Mutating an antibody Fv against a DUF3567 protein

The target is a DUF3567 domain-containing protein from Pseudomonadota: MNIVYNSQHYAIVAYPVQQGFELVDKAASRSLFVQGSVARDLRRAIDGIPDSERDEESIDALLDEYCAGAARPIVVH

The starting Fv, with each chain numbered sequentially, is: VH: QVQLVQSGAEVKKPGASVKVSCKAFGYTFTKYFIHWVRQAPGQGLEWVGWINPKSGYTRYAQKFQGRVTMTRDTSISTAYMELSRLRSDDTAVYYCARSRPYFRLYLDSWGQGTMVTVSS VL: DIQMTQSPSSVSASVGDRVTIACQASQYIDDYLNWYQQRPGKAPQLLIYKASTLQSGVPSRFSGSGSGTDFTLTINSLQPEDFATYYCQQEDVISLTFGGGTKLEIK

Co-folded model of the target and the binder:
Amino acid sequence: MNIVYNSQHYAIVAYPVQQGFELVDKAASRSLFVQGSVARDLRRAIDGIPDSERDEESIDALLDEYCAGAARPIVVH
Amino acid sequence: QVQLVQSGAEVKKPGASVKVSCKAFGYTFTKYFIHWVRQAPGQGLEWVGWINPKSGYTRYAQKFQGRVTMTRDTSISTAYMELSRLRSDDTAVYYCARSRPYFRLYLDSWGQGTMVTVSS
Amino acid sequence: DIQMTQSPSSVSASVGDRVTIACQASQYIDDYLNWYQQRPGKAPQLLIYKASTLQSGVPSRFSGSGSGTDFTLTINSLQPEDFATYYCQQEDVISLTFGGGTKLEIK
């Protein structure tokens, strides 16, 4: 398990062979798998956060956008 | 001005452990990762791992998994690397260095290095 | 794991020369490539990040180029203080890997 980000609200798990990330929404008990160009875009978006604002709040806000707009439940409740 | 100051040189026997410290100055310690990178005499640079000082979460290079522990004390802005079950090929200068947190991890400030010598 | 191959392993050049150092990744790494200078007996220092962006305080005679798998560091008009070993470093999402280094000797 390659956890590359872990906050109170989210985790990002890397899958290098699949060129993808699992975005884990801890509060919703859901995850979203992103791959290929979507995964690259996510990495570039996190890269783009200014150093002065680069913290868990800013990364979580970005992940909110990814999970809210395109997230599909993968985990059964 | 960003500065990382490391503890002094260590001489150890095989099988022992060593703990190196890295004290940060001139920035908010919890807003940047601390990496550890080592360099054996006459050799290149080898990444050991990073710690997020805010959460204490760590990531280690596979080679060091099970032998390295990285910790920090945020009250004194200090990161630590402990390497156990030392062997002669662990003889190296150990650097701490900082990066932005998460993704795009370039090492923009480095400590002066700590020589660890492992000899029988 | 991504392997980084630096070439040449060493180079001798004169003050005023142009020197090019190459770094090749074993797989596509976009622009996740950084360059460091290590003078003898000193810690490494960041020169270039994002393949081509100069770190603050780095002289403009240093430049980086490339994307994907093939990258170069160029020093225009070599100065005596540029005697050092140069490392490329890639970052994938799970690890950081350095190239083997290029030792620059100035005659």

All structures and binding outcomes here are computed predictions, and none comes from an experiment.

Candidate 1 changes VH tyrosine 102 to methionine and VL valine 93 to glutamine. The model expects binding to fall sharply relative to the starting design, which remains the parent, the best design so far. VH Tyr102 rests against target Tyr5 and Ile59, and VL Val93 against target Ala14, Phe21 and Arg43. The mutant cannot be placed reliably. Removing a ring from one largely nonpolar patch and bringing an amide to another could both hurt.

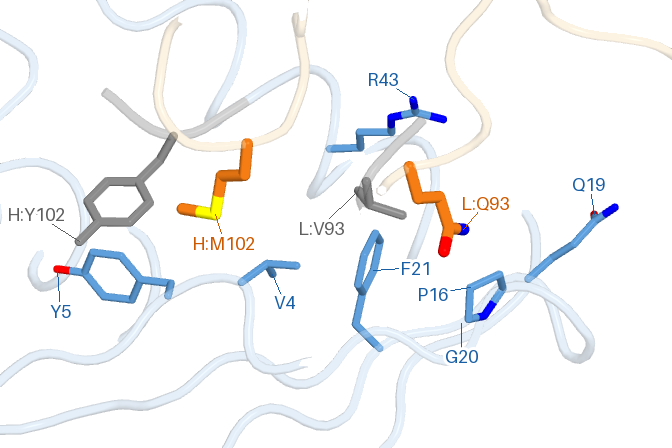
VH tyrosine 102 to methionine and VL valine 93 to glutamine, with old side chains gray, new ones orange, and target residues including Tyr5 and Phe21 blue. The close-ups each come from a single predicted structure, whose polar contacts are dashed; the description keeps to bonds found in a majority of the models.

Candidate 2 changes VH phenylalanine 103 to methionine and VL aspartate 31 to tryptophan. The predicted effect on affinity is detrimental, and neither is kept. Like the ring it replaces, methionine touches target Ile12, Phe21, Arg43 and Ile46, but contact with target Val4 and a backbone hydrogen bond to target Arg54 disappear. The tryptophan lies against target Arg44, where aspartate made a salt bridge. Either a poorer fit or the lost charge pair may be responsible.

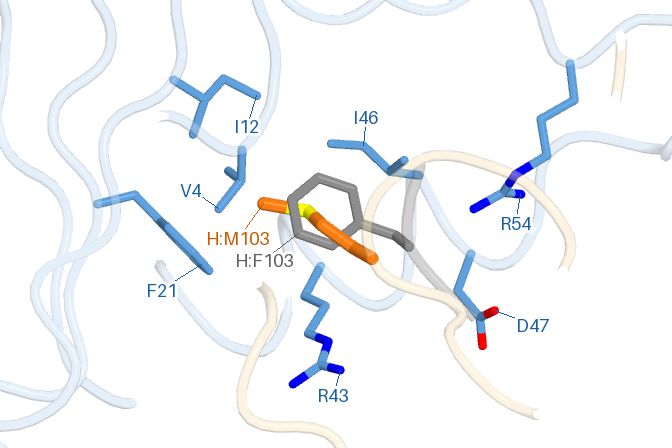
VH phenylalanine 103 to methionine, with target Val4, Phe21 and Ile46.

Candidate 3 changes VH proline 101 to lysine and VH arginine 104 to asparagine. This variant is predicted to bind more tightly and becomes the parent. The lysine preserves a backbone hydrogen bond to target Arg54. The asparagine still touches target Asp47, giving up a salt bridge but removing a positive charge near target Arg44. Meanwhile VH Lys31 gains a hydrogen bond to the backbone of target Ser52, and VH Tyr32 one to target Asp51. Reduced repulsion and a less constrained loop are both plausible causes.

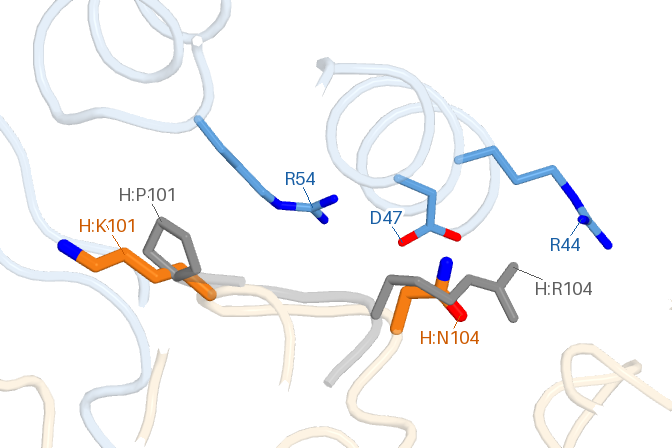
VH proline 101 to lysine and arginine 104 to asparagine, with target Arg44, Asp47 and Arg54.

Candidate 4 changes VH arginine 59 to tyrosine and VL tyrosine 32 to lysine. In the prediction this appears to compromise binding, so the parent stands. VH Tyr59 retains the hydrogen bond to target Asn2. VL Lys32 bridges to target Asp47, but puts a positive charge beside target Arg43, where a neutral ring lay before. That repulsion, with a lost salt bridge from VL Asp31 to target Arg44, may outweigh the gain.

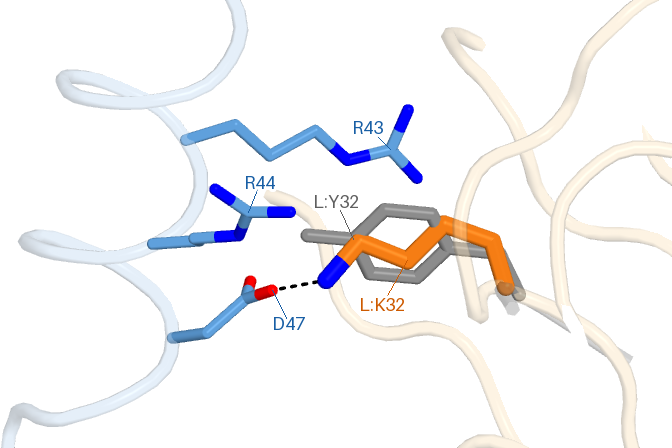
VL tyrosine 32 to lysine, with target Arg43, Arg44 and Asp47.

Candidate 5 changes VH arginine 100 to aspartate, VH lysine 101 to glutamine and VL valine 93 to glutamine. As modelled, it probably binds far less tightly, and it is discarded. VH Arg100 pairs with target Asp51 and donates hydrogen bonds to the target backbone at Asp47 and Ile49. An aspartate would plausibly repel this acidic stretch, although no dependable complex emerges to show which mutation matters.

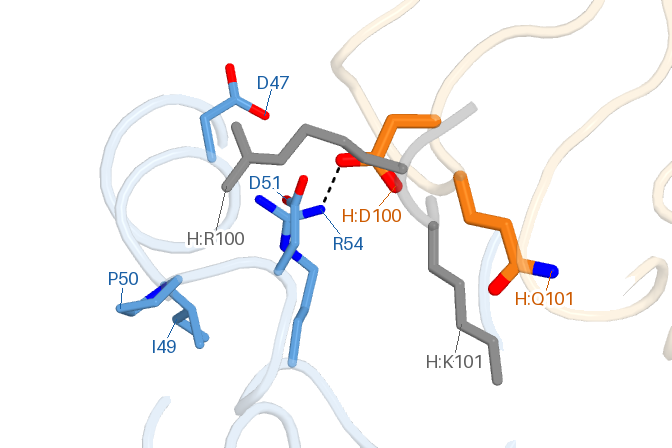
VH arginine 100 to aspartate and lysine 101 to glutamine, with target Asp47, Asp51 and Arg54.

Candidate 6 changes VH tyrosine 57 and VL threonine 53, both to asparagine. The expected effect is binding that is neither stronger nor weaker, and the parent is unchanged. The tyrosine's contact with target Ile3 goes, as does the hydrogen bond from VH Arg59 to target Asn2, so both seem dispensable. VL position 53 has no consistent target contact with either side chain.

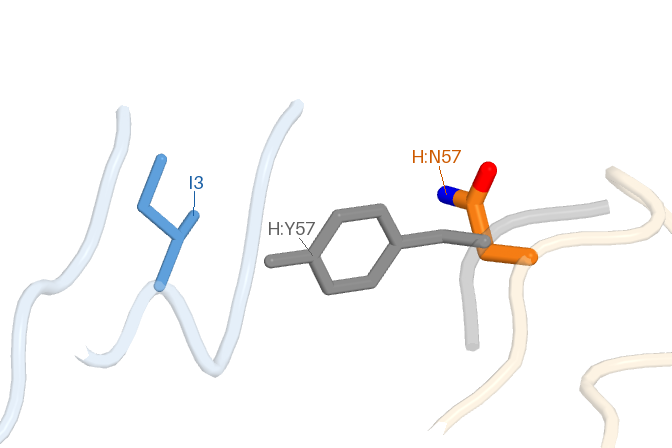
VH tyrosine 57 to asparagine, with target Ile3.

Candidate 7 changes VH arginine 59 to leucine and VL isoleucine 94 to glutamate. For this pair the model expects binding to fall, and neither is kept. The leucine touches target Asn2 without arginine's hydrogen bond. The glutamate supplies such a bond while keeping isoleucine's contacts with target Asn2 and Pro16. So little is lost that the contacts do not explain the decline.

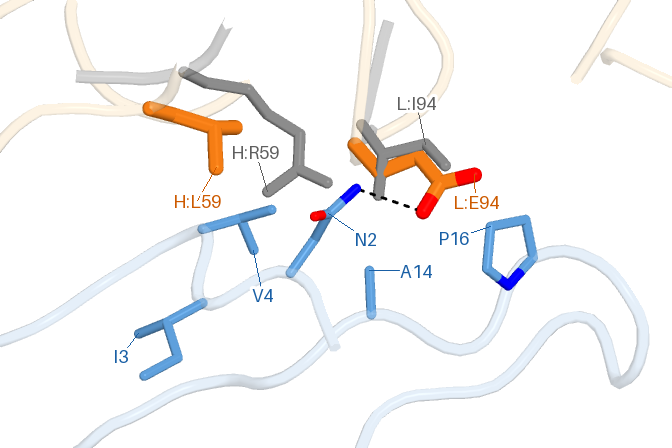
VH arginine 59 to leucine and VL isoleucine 94 to glutamate, with target Asn2 and Pro16.

Candidate 8 changes VH arginine 100 to lysine, VH asparagine 104 to histidine and VL tyrosine 32 to histidine. By prediction it should bind much less tightly than the parent, which stays. Lysine keeps the salt bridge to target Asp51 but loses the bonds that arginine's branched head makes to the target backbone. VH His104 still touches target Asp47, whereas VL His32 lets go of it and hydrogen-bonds to target Arg43. The combined losses around this aspartate may explain the drop.

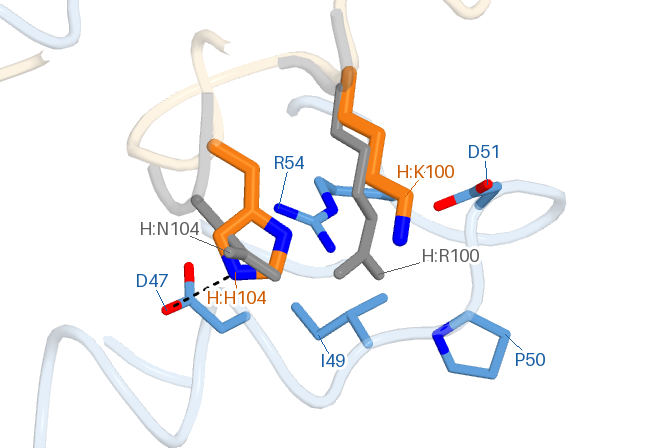
VH arginine 100 to lysine and asparagine 104 to histidine, with target Asp47, Ile49 and Asp51.

Candidate 9 changes VH tyrosine 57 to aspartate and VH arginine 59 to leucine. The pair appears to boost computed binding and is carried forward. Contact with target Ile3 and the hydrogen bond to target Asn2 vanish, leaving VH Asp57 just grazing target Asn6 and VH Leu59 brushing target Asn2. These sparse contacts do not account for the gain. The same leucine occurs in candidate 7, so the accompanying mutation seems to matter.

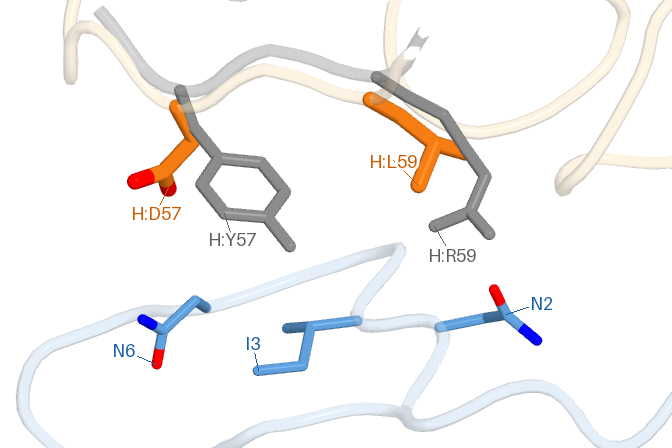
VH tyrosine 57 to aspartate and arginine 59 to leucine, with target Asn2, Ile3 and Asn6.

Candidate 10 changes VH tyrosine 32 to threonine and VH arginine 100 to tyrosine. The modelled Fv probably binds just as tightly, and the parent is retained. Both original polar links to target Asp51 are lost, but VH Tyr100 lies against target Asp51 and Ser52. Target Glu56 gains a hydrogen bond from VH Asn52 and a salt bridge from VH Lys101, which may compensate.

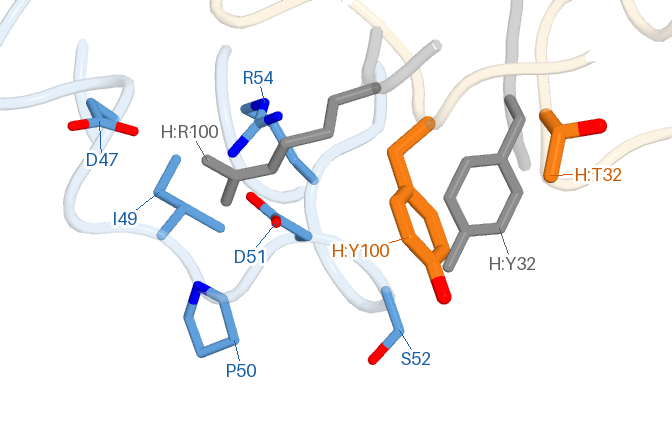
VH tyrosine 32 to threonine and arginine 100 to tyrosine, with target Asp51 and Ser52.

Candidate 11 changes VH arginine 100 and VH lysine 101, both to tryptophan. The likely effect, as computed, is much weaker binding, and the pair is dropped. The original residues hold the target loop at Asp51 and Arg54, while the mutant has no well-defined placement. Since one aromatic residue is tolerated in candidate 10, two adjacent indoles may simply be too bulky.

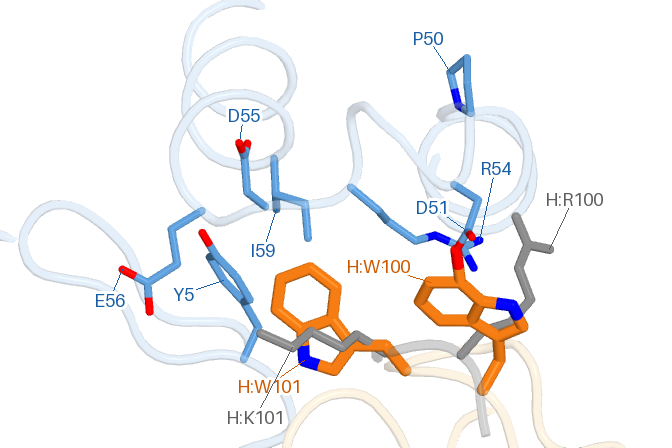
VH arginine 100 and lysine 101 to tryptophan, with target Asp51, Arg54 and Glu56.

Candidate 12 changes VH tyrosine 32 to histidine, VH arginine 100 to tyrosine and VH tyrosine 102 to valine. The model expects binding to fall steeply, so the parent stands. No trustworthy complex is available. Given the tolerance of VH positions 32 and 100 in candidate 10, suspicion falls on valine, which may be too short to reach target Tyr5 and Ile59 as VH Tyr102 does.

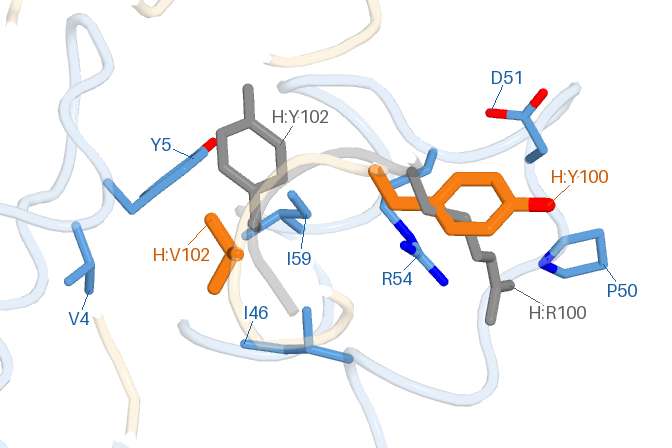
VH arginine 100 to tyrosine and tyrosine 102 to valine, with target Tyr5, Asp51 and Ile59.

Candidate 13 changes VH lysine 101 to proline and VH asparagine 104 to arginine. The predicted effect on affinity is detrimental, and this reversal of candidate 3 is rejected. Arginine regains its salt bridge to target Asp47 but again approaches target Arg44. Hydrogen bonds from VH Phe103 to target Arg54 and from VL Tyr32 to target Asp47 are lost, suggesting that a salt bridge need not repay disruption nearby.

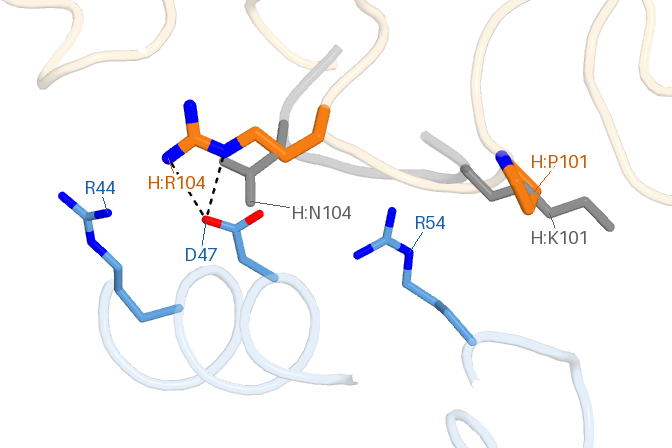
VH lysine 101 to proline and asparagine 104 to arginine, with target Arg44, Asp47 and Arg54.

Candidate 14 changes VH asparagine 104 to glutamine, VL valine 93 to tryptophan and VL isoleucine 94 to serine. According to the model it should bind more tightly, and it becomes the parent. Where valine touches target Val4 and Phe21, tryptophan spreads across target Pro16, Gln19, Gly20, Phe21 and Ala39. Serine trades isoleucine's contacts at target Asn2 and Pro16 for target Val4, and glutamine stays against target Asp47. VL Gln27 and Tyr28 also gain contacts. The broad indole is an attractive explanation, but its contribution is not isolated.

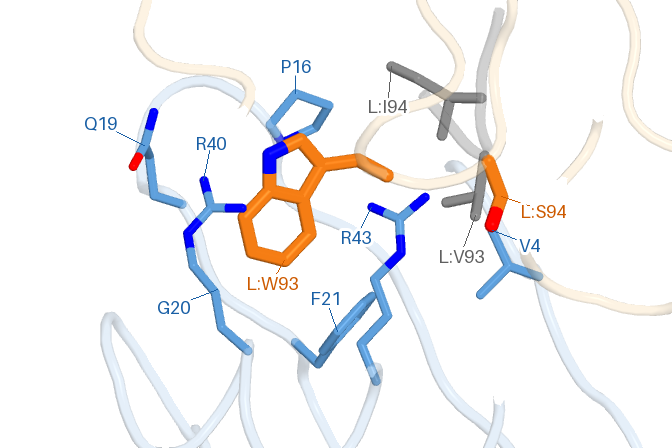
VL valine 93 to tryptophan and isoleucine 94 to serine, with target Val4, Pro16 and Phe21.

Candidate 15 changes VH arginine 100 and VH lysine 101 to proline, and VL tryptophan 93 to isoleucine. The combination appears to compromise predicted binding and is not kept. VH Pro100 touches target Asp51 without arginine's salt bridge or hydrogen bonds, and VH Tyr32 loses that aspartate altogether. VH Pro101 keeps the backbone bond to target Arg54. Isoleucine still meets target Phe21 but leaves the indole's other partners. Either site could contribute.

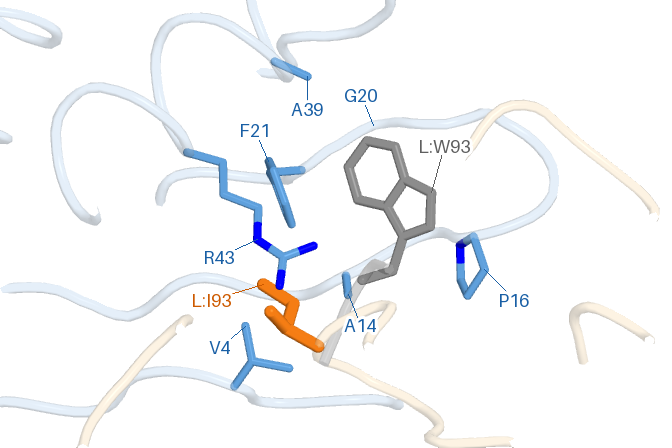
VL tryptophan 93 to isoleucine, with target Val4, Phe21 and Arg43.

Candidate 16 changes VH lysine 31 to arginine, VH lysine 101 to leucine and VL tryptophan 93 to isoleucine. This probably leaves modelled binding just as tight, and the parent stays. VH Arg31 settles against target Ser52, leucine preserves lysine's contacts with target Arg54, and isoleucine covers target Ala14, Pro16 and Phe21. A smaller hydrophobic residue can thus serve at VL position 93, which points toward the prolines as the trouble in candidate 15.

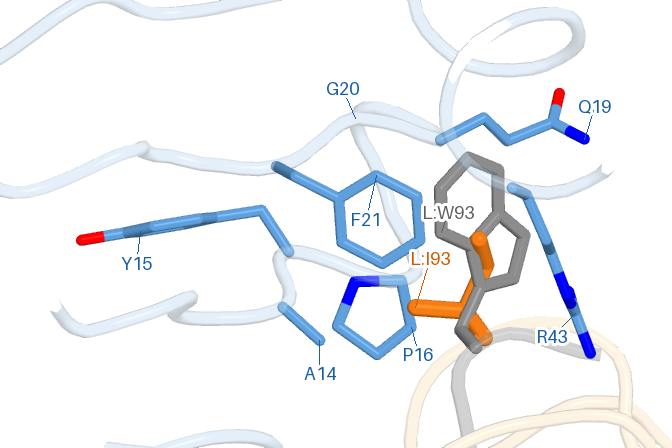
VL tryptophan 93 to isoleucine, with target Ala14, Pro16 and Phe21.

Candidate 17 changes VH tyrosine 32 to phenylalanine, VL aspartate 92 to serine and VL serine 94 to aspartate. The likely effect is no real change in predicted binding, and none is adopted. Phenylalanine still touches target Asp51 but lacks the hydroxyl to bond with it. VL Ser92 forfeits salt bridges to target Arg40 and Arg43. VL Asp94 leaves target Val4, hydrogen-bonds to target Asn2 and touches target Ala14 and Pro16, perhaps offsetting any cost.

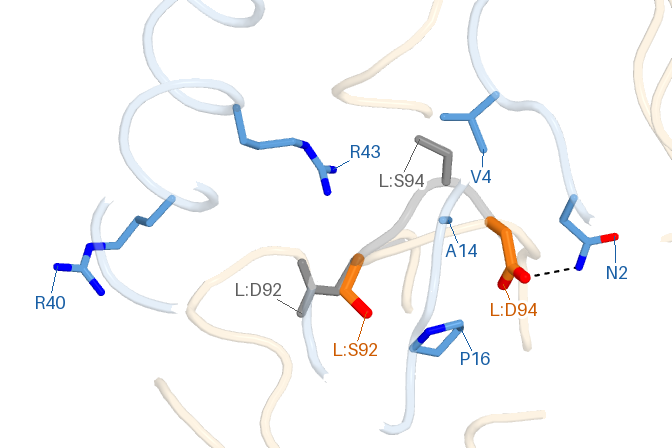
VL aspartate 92 to serine and serine 94 to aspartate, with target Asn2, Arg40 and Arg43.

Candidate 18 changes VL aspartate 30 to serine and VL aspartate 92 to lysine. The model expects binding to hold, and the parent is retained. Salt bridges to target Arg40, Arg43 and Arg44 disappear, while the backbones of VL Lys92 and Trp93 hydrogen-bond to target Arg43 and Asn2, respectively. These charge pairs seem to add little, possibly because water competes well for them.

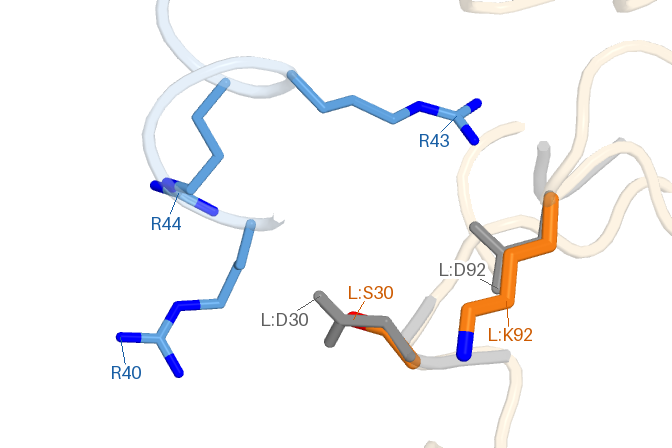
VL aspartate 30 to serine and aspartate 92 to lysine, with target Arg40, Arg43 and Arg44.

The best design overall is candidate 14, built on candidates 3 and 9. It carries VH Asp57, Leu59, Lys101 and Gln104 with VL Trp93 and Ser94. Its interface is modelled with confidence, and it is predicted to bind far better than the starting Fv.

Its sequence is: VH: QVQLVQSGAEVKKPGASVKVSCKAFGYTFTKYFIHWVRQAPGQGLEWVGWINPKSGDTLYAQKFQGRVTMTRDTSISTAYMELSRLRSDDTAVYYCARSRKYFQLYLDSWGQGTMVTVSS VL: DIQMTQSPSSVSASVGDRVTIACQASQYIDDYLNWYQQRPGKAPQLLIYKASTLQSGVPSRFSGSGSGTDFTLTINSLQPEDFATYYCQQEDWSSLTFGGGTKLEIK

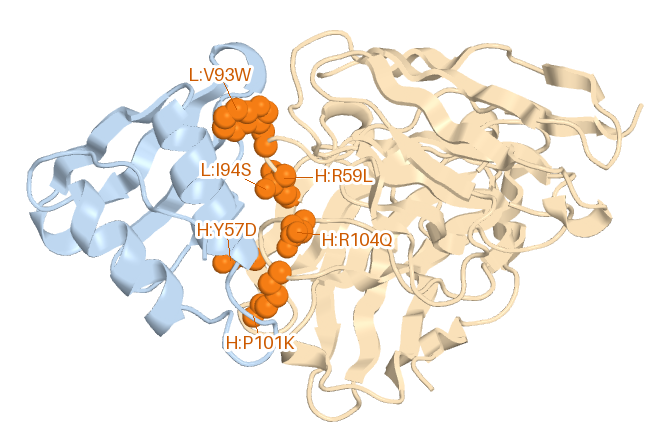
The whole final complex, with the target pale blue, the Fv pale orange and side chains that differ from the start as orange spheres.

Against this target, the predictions favor an interface carried by VH positions 100 to 104 and VL position 93, although each preference is inferred from combined mutations. They favor aromatic rings at VH 102, against target Tyr5 and Ile59, and at VH 103, against target Phe21, Arg43 and Ile46. VL 93 suits a hydrophobic side chain on target Phe21, with tryptophan in the best design, and VL 32 suits tyrosine beside target Arg43 and Asp47. VH 100 takes arginine or tyrosine at target Asp51. VH 101 bonds through its backbone and accepts lysine or leucine, while VH 104 does best with a neutral amide.

The predictions disfavor designs with aspartate or proline at VH 100, paired tryptophans at VH 100 and 101, a lost ring at VH 102 or 103, or glutamine at VL 93. Positive charge near the target's arginines looks costly at VH 104 and VL 32, yet is tolerated at VL 92. The salt bridges of VL Asp30 and Asp92 appear much easier to give up than the aromatic packing.